Designing a nanobody against an ECF sigma factor

The chemical problem at this site was its mixed surface. On this RNA polymerase sigma-70 factor (ECF subfamily, from Actinomycetes), mostly helical stretches set greasy leucines and valines beside arginines and other polar groups. A binder had to cover the former without stranding the latter. All structures here were computed, and every effect on binding was a judgement from a modelled interface, never a measurement.

Target: MSAAEARTRFETLYRAHRAPVLAFLLRRTDQPADAADVLAEVFTTVWRRIDDVPDGDAALPWLFGVAHRSLANHSRGHRRRLRLVDALASALGRFTRTTAAGDHPVLDAALAELSDVDRTIVTLTAWEQRTPAEIAAILDLTPGTVRTRLHRARNRLRTALEEPSASRSAV

Starting nanobody: QVQLVESGGGLVQPGGRLRLSCAASGFTSAILKYQWYRQSPGTERELVAAIRVDDGSTDYGDSVKGRFTISRDNAKTTVYLEMNSLKPEDTATYYCSAKVVLLDYWGRGTQVTVSS

Numbering is sequential along each chain, with no antibody scheme. In the starting model, the binder's CDR3 lay against the target's helices, CDR1 reached target H104, A126 and L161, and CDR2 touched target Q129. Each round modified the best design so far, the incumbent.

1. Introducing L to V at position 103, in CDR3, lowered predicted affinity sharply. The leucine had rested against the target's R154 and R158, whose long stems offer a greasy surface. The valine variant could not be placed reliably, so perhaps this version of the loop needed leucine's reach. The starting design stayed.

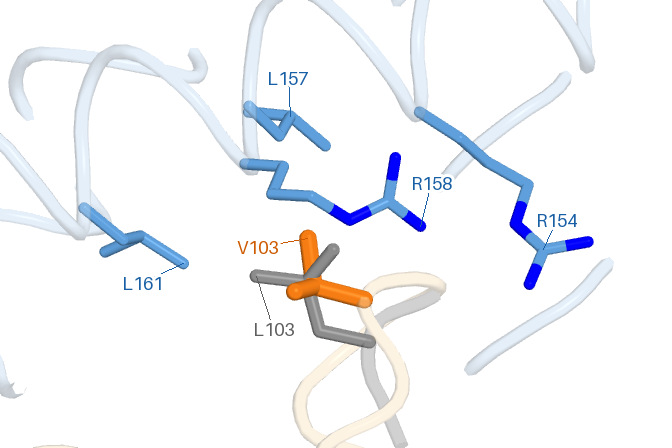
L to V at position 103 near target R154 and R158, with the old side chain gray, the new one orange and target residues blue. In every panel, a dashed line is a polar contact in that particular model; the text goes by what most predictions agree on, which may be fewer bonds.

2. In silico, V to F at position 101, in CDR3, lowered affinity. The valine had nestled against the target's L107 and L157, whereas phenylalanine gave no dependable complex. The ring was probably too bulky for that spot, and the change was dropped.

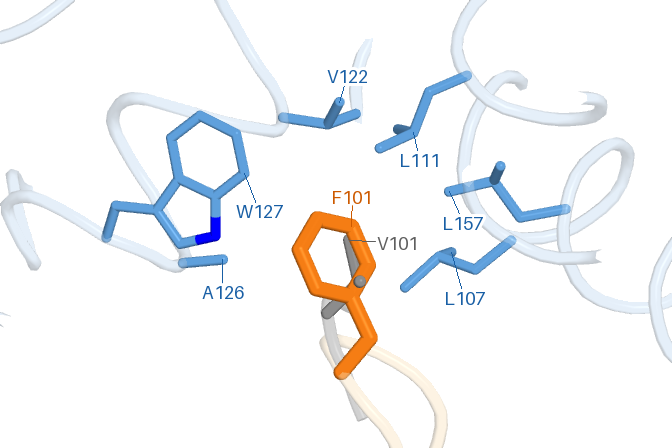
V to F at position 101, with target L107 and L157.

3. With L to V at position 102 and Y to F at position 105, both in CDR3, binding was predicted to strengthen. V102 kept leucine's contacts with target V122, T125, L150 and R154, including the backbone hydrogen bond to R154, but gave up A153 and L157. Position 105 stayed peripheral, grazing target E162. The binder shifted, bringing its F27 against target V106. The pair became the incumbent, with the credit undivided.

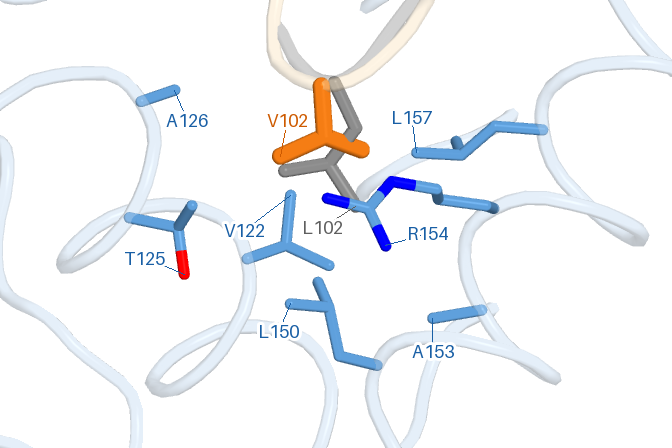
L to V at position 102, with target V122, T125, L150 and R154.

4. With F to H at position 27 and L to Q at position 32, both in CDR1, the binder plausibly bound about as well as before. H27 still touched target V106, added L161 and hydrogen-bonded to its backbone. Q32 largely let go of target A126 and W127, and the binder's R52 lost its hydrogen bond to target Q129. Gains and losses may have cancelled, and the incumbent stayed.

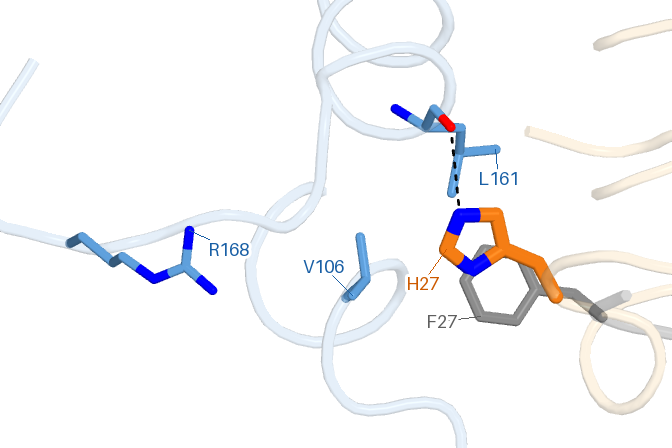
F to H at position 27, with target V106 and L161.

5. Going back from V to L at position 102 was predicted to leave the binder less able to bind. Leucine regained target L157, and contacts appeared elsewhere, but the backbone hydrogen bond to target R154 disappeared. This isolated a preference for valine in this background, possibly because it seated the backbone better. V102 stayed.

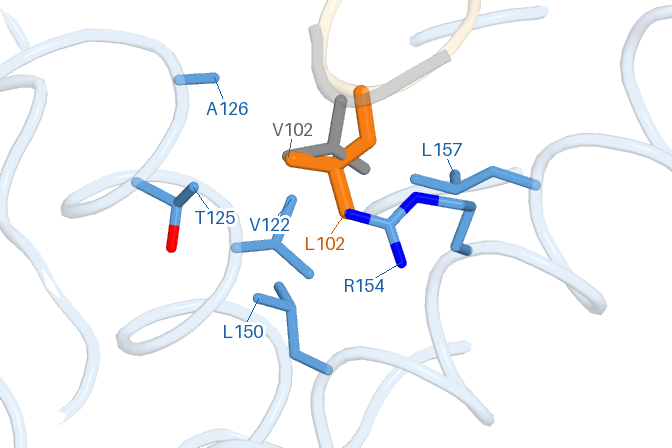
V to L at position 102, with target V122, T125, R154 and L157.

6. With L to A at position 32 and V to W at position 102, predicted affinity sank far below the incumbent's. No trustworthy arrangement emerged. Alanine likely gave up leucine's cover of target A126 and W127, while tryptophan may have overfilled the space by target V122 and R154. Either could have been responsible, and neither was kept.

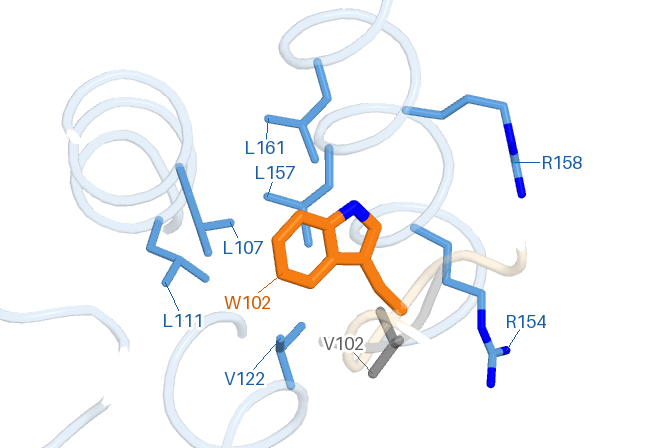
V to W at position 102, overlaid on the earlier complex near target V122, R154 and L157.

7. Introducing L to V at position 103 again, now beside V102 and F105, raised predicted affinity. The side chain traded target R154 for L161 while keeping L157 and R158, although the binder's F27 left target V106. The contrast with round 1 suggested that the altered loop presented this position differently, letting a short branch meet both leucines. This became the incumbent.

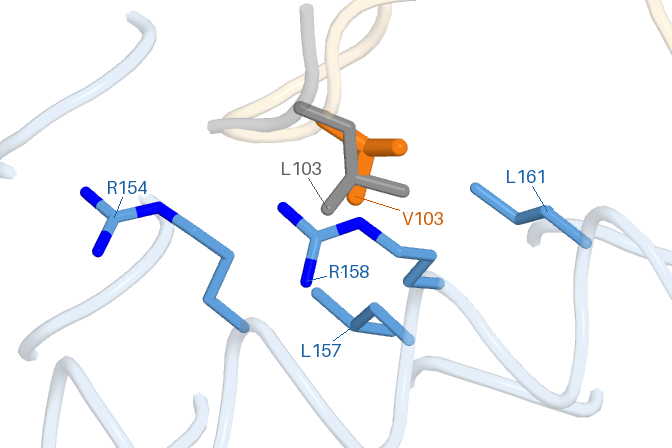
L to V at position 103, with target R154, L157, R158 and L161.

8. In silico, A to S at position 30, in CDR1, with V to L at position 102 cut affinity steeply. A30 had leaned on target H104, and V102 on target V122, T125 and R154. The variant found no convincing placement. Leucine had already fared worse in round 5, but serine's share was unknown. Both were discarded.

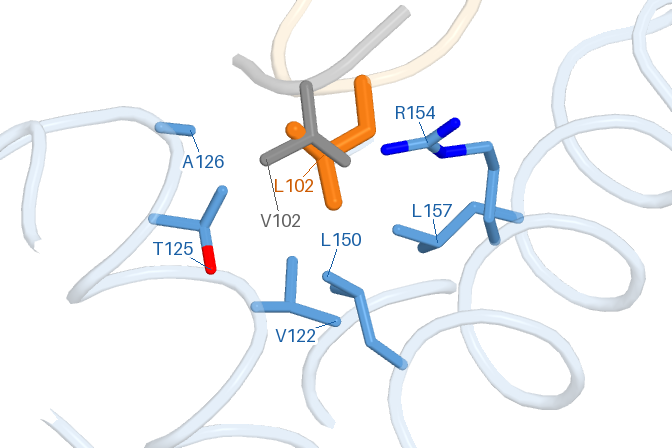
V to L at position 102, with target V122, T125 and R154.

9. When A to S at position 30 was paired with V to W at position 102, modelled binding weakened greatly. The same contacts were at stake, and again no reliable complex formed. Crowding by tryptophan was a reasonable guess, though serine was never tested alone. The incumbent held.

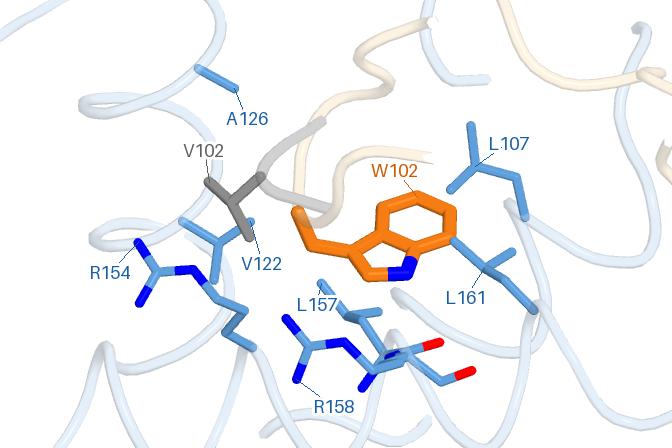
V to W at position 102, overlaid on the earlier complex near target V122, R154 and L157.

10. With D to I at position 54, in CDR2, and V to P at position 100, in CDR3, predicted binding was far worse. D54 had only brushed target R94, and V100 target L107 and L161, so lost contacts hardly explained why the variant could not be positioned. Proline may have distorted CDR3, or the acidic charge may have mattered. Neither was retained.

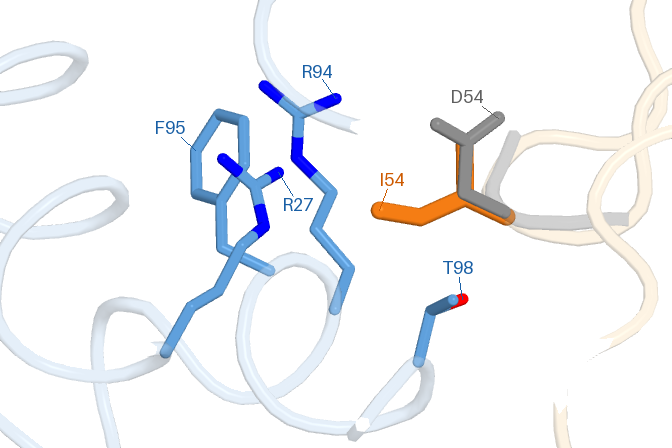
D to I at position 54, overlaid on the earlier complex near target R94.

11. The variant with S to G at position 29, in CDR1, and K to R at position 99, in CDR3, was predicted to bind better. Glycine surrendered serine's hydrogen bond to target H104, and neither residue at 99 held a lasting contact. Yet the binder resettled, with T28 meeting target V106, V100 meeting target L161 and V102 meeting target L150. Glycine's flexibility may have allowed this, but its effect was not isolated. Both changes were carried forward.

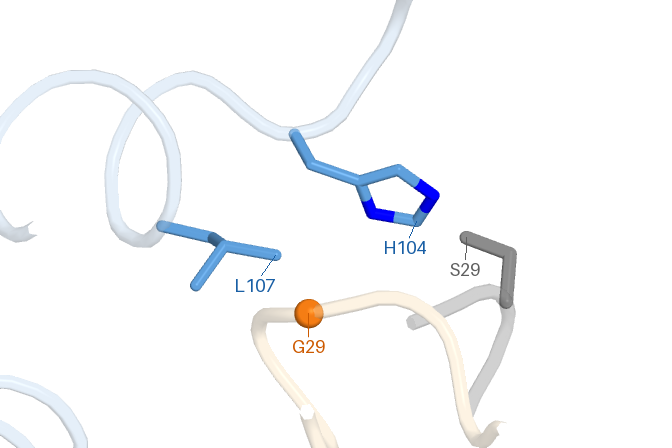
S to G at position 29 near target H104 and L107, with the old binder overlaid on the new complex.

12. With T to P at position 28, in CDR1, computed affinity rose above the incumbent's. Proline kept threonine's contact with target V106, added L161 and formed a backbone-to-backbone hydrogen bond with target L107. Its nonpolar ring probably suited this patch and steadied the loop, outweighing the loss of the contacts that V100 and V102 had just gained. It was kept.

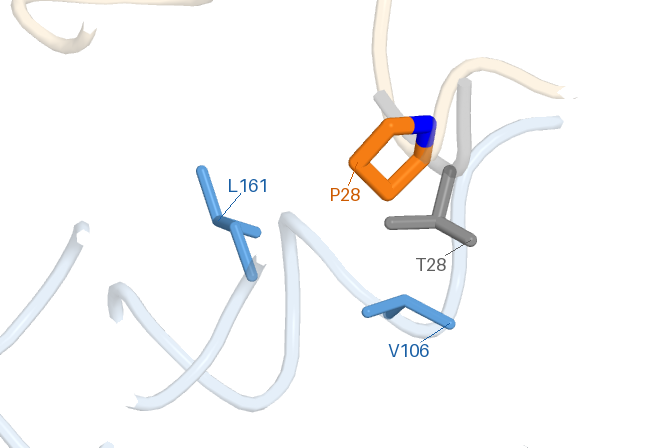
T to P at position 28, with target V106 and L161.

13. Introducing G to F at position 29 and V to I at position 103 lowered predicted affinity sharply. F29 pressed against target L107 and L161, while I103 swapped target L161 for R154. P28 lost its packing and its hydrogen bond. The added bulk seemingly displaced proline, though the two changes could not be separated. Both were dropped.

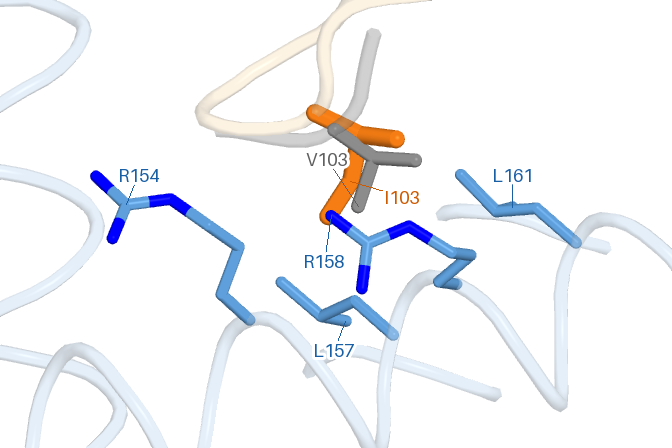
V to I at position 103, with target R154, L157, R158 and L161.

14. In silico, R to Y at position 52, in CDR2, with V to P at position 102 greatly reduced affinity. No credible complex remained. R52 had touched and hydrogen-bonded to target Q129, and V102's backbone had bonded to target R154. Tyrosine may have matched Q129 poorly, or proline, which restricts the backbone and lacks an amide hydrogen, may have upset CDR3. The incumbent stayed.

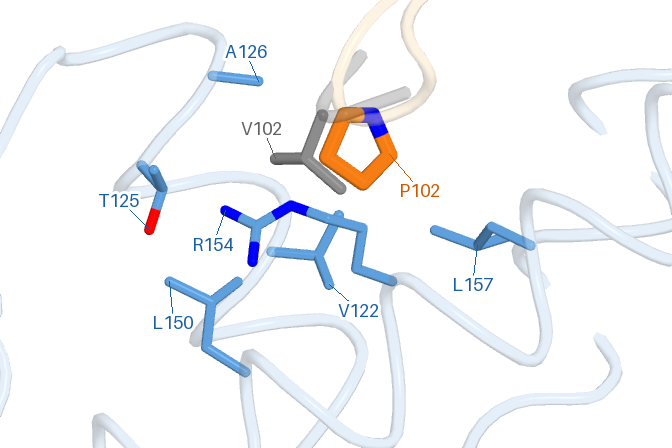
V to P at position 102, overlaid on the earlier complex near target V122, T125 and R154.

15. When V to Y at position 102 was applied alone, binding was predicted to weaken drastically. Valine's fit against target V122, T125 and R154 gave way to no dependable placement. This was the cleanest hint that an aromatic ring was too large here, and valine was retained.

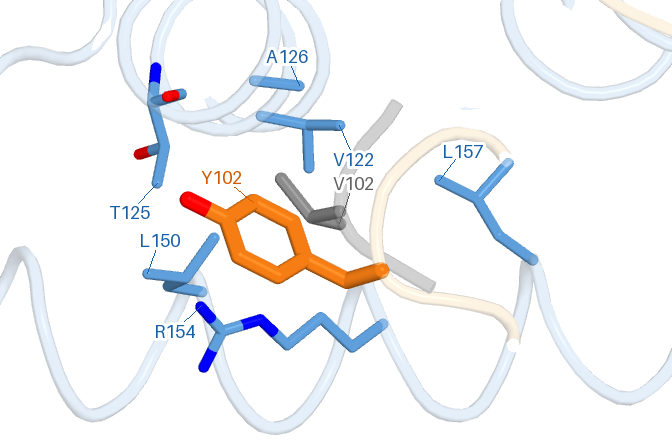
V to Y at position 102, with target V122, T125 and R154.

The best design overall came from round 12 and carried P28, G29, R99, V102, V103 and F105. Its interface was modelled with confidence, and it was predicted to bind far better than the starting nanobody.

Final nanobody: QVQLVESGGGLVQPGGRLRLSCAASGFPGAILKYQWYRQSPGTERELVAAIRVDDGSTDYGDSVKGRFTISRDNAKTTVYLEMNSLKPEDTATYYCSARVVVVDFWGRGTQVTVSS

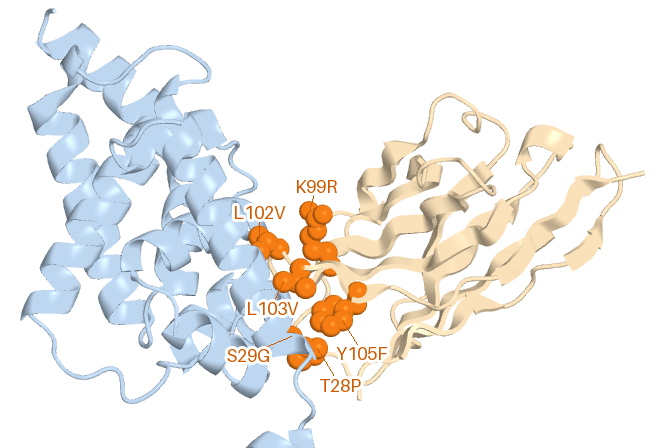
The final complex, with the target pale blue, the binder pale orange and side chains that differ from the start as orange spheres.

For this target, the predictions favored compact, nonpolar side chains across the binder's CDR3: V100 and V101 against target L107, V102 against target V122, T125 and R154 with its backbone hydrogen bond, and V103 against target L157, R158 and L161. Valine at 103 helped only after V102 and F105 were in place. In CDR1 they favored proline at 28, on target V106 and L161, with glycine beside it. The binder's A30, L32, R52 and F105 completed the interface at target H104, A126, Q129 and L161/E162 respectively, though none was changed alone.

The predictions argued against aromatic rings at 101 and 102 and against returning to leucine at 102. Less certainly, since these came in pairs, they disfavored proline at 100 or 102 and added bulk at 29 or 103. They rewarded a close fit of side chain and backbone over extra hydrophobic mass.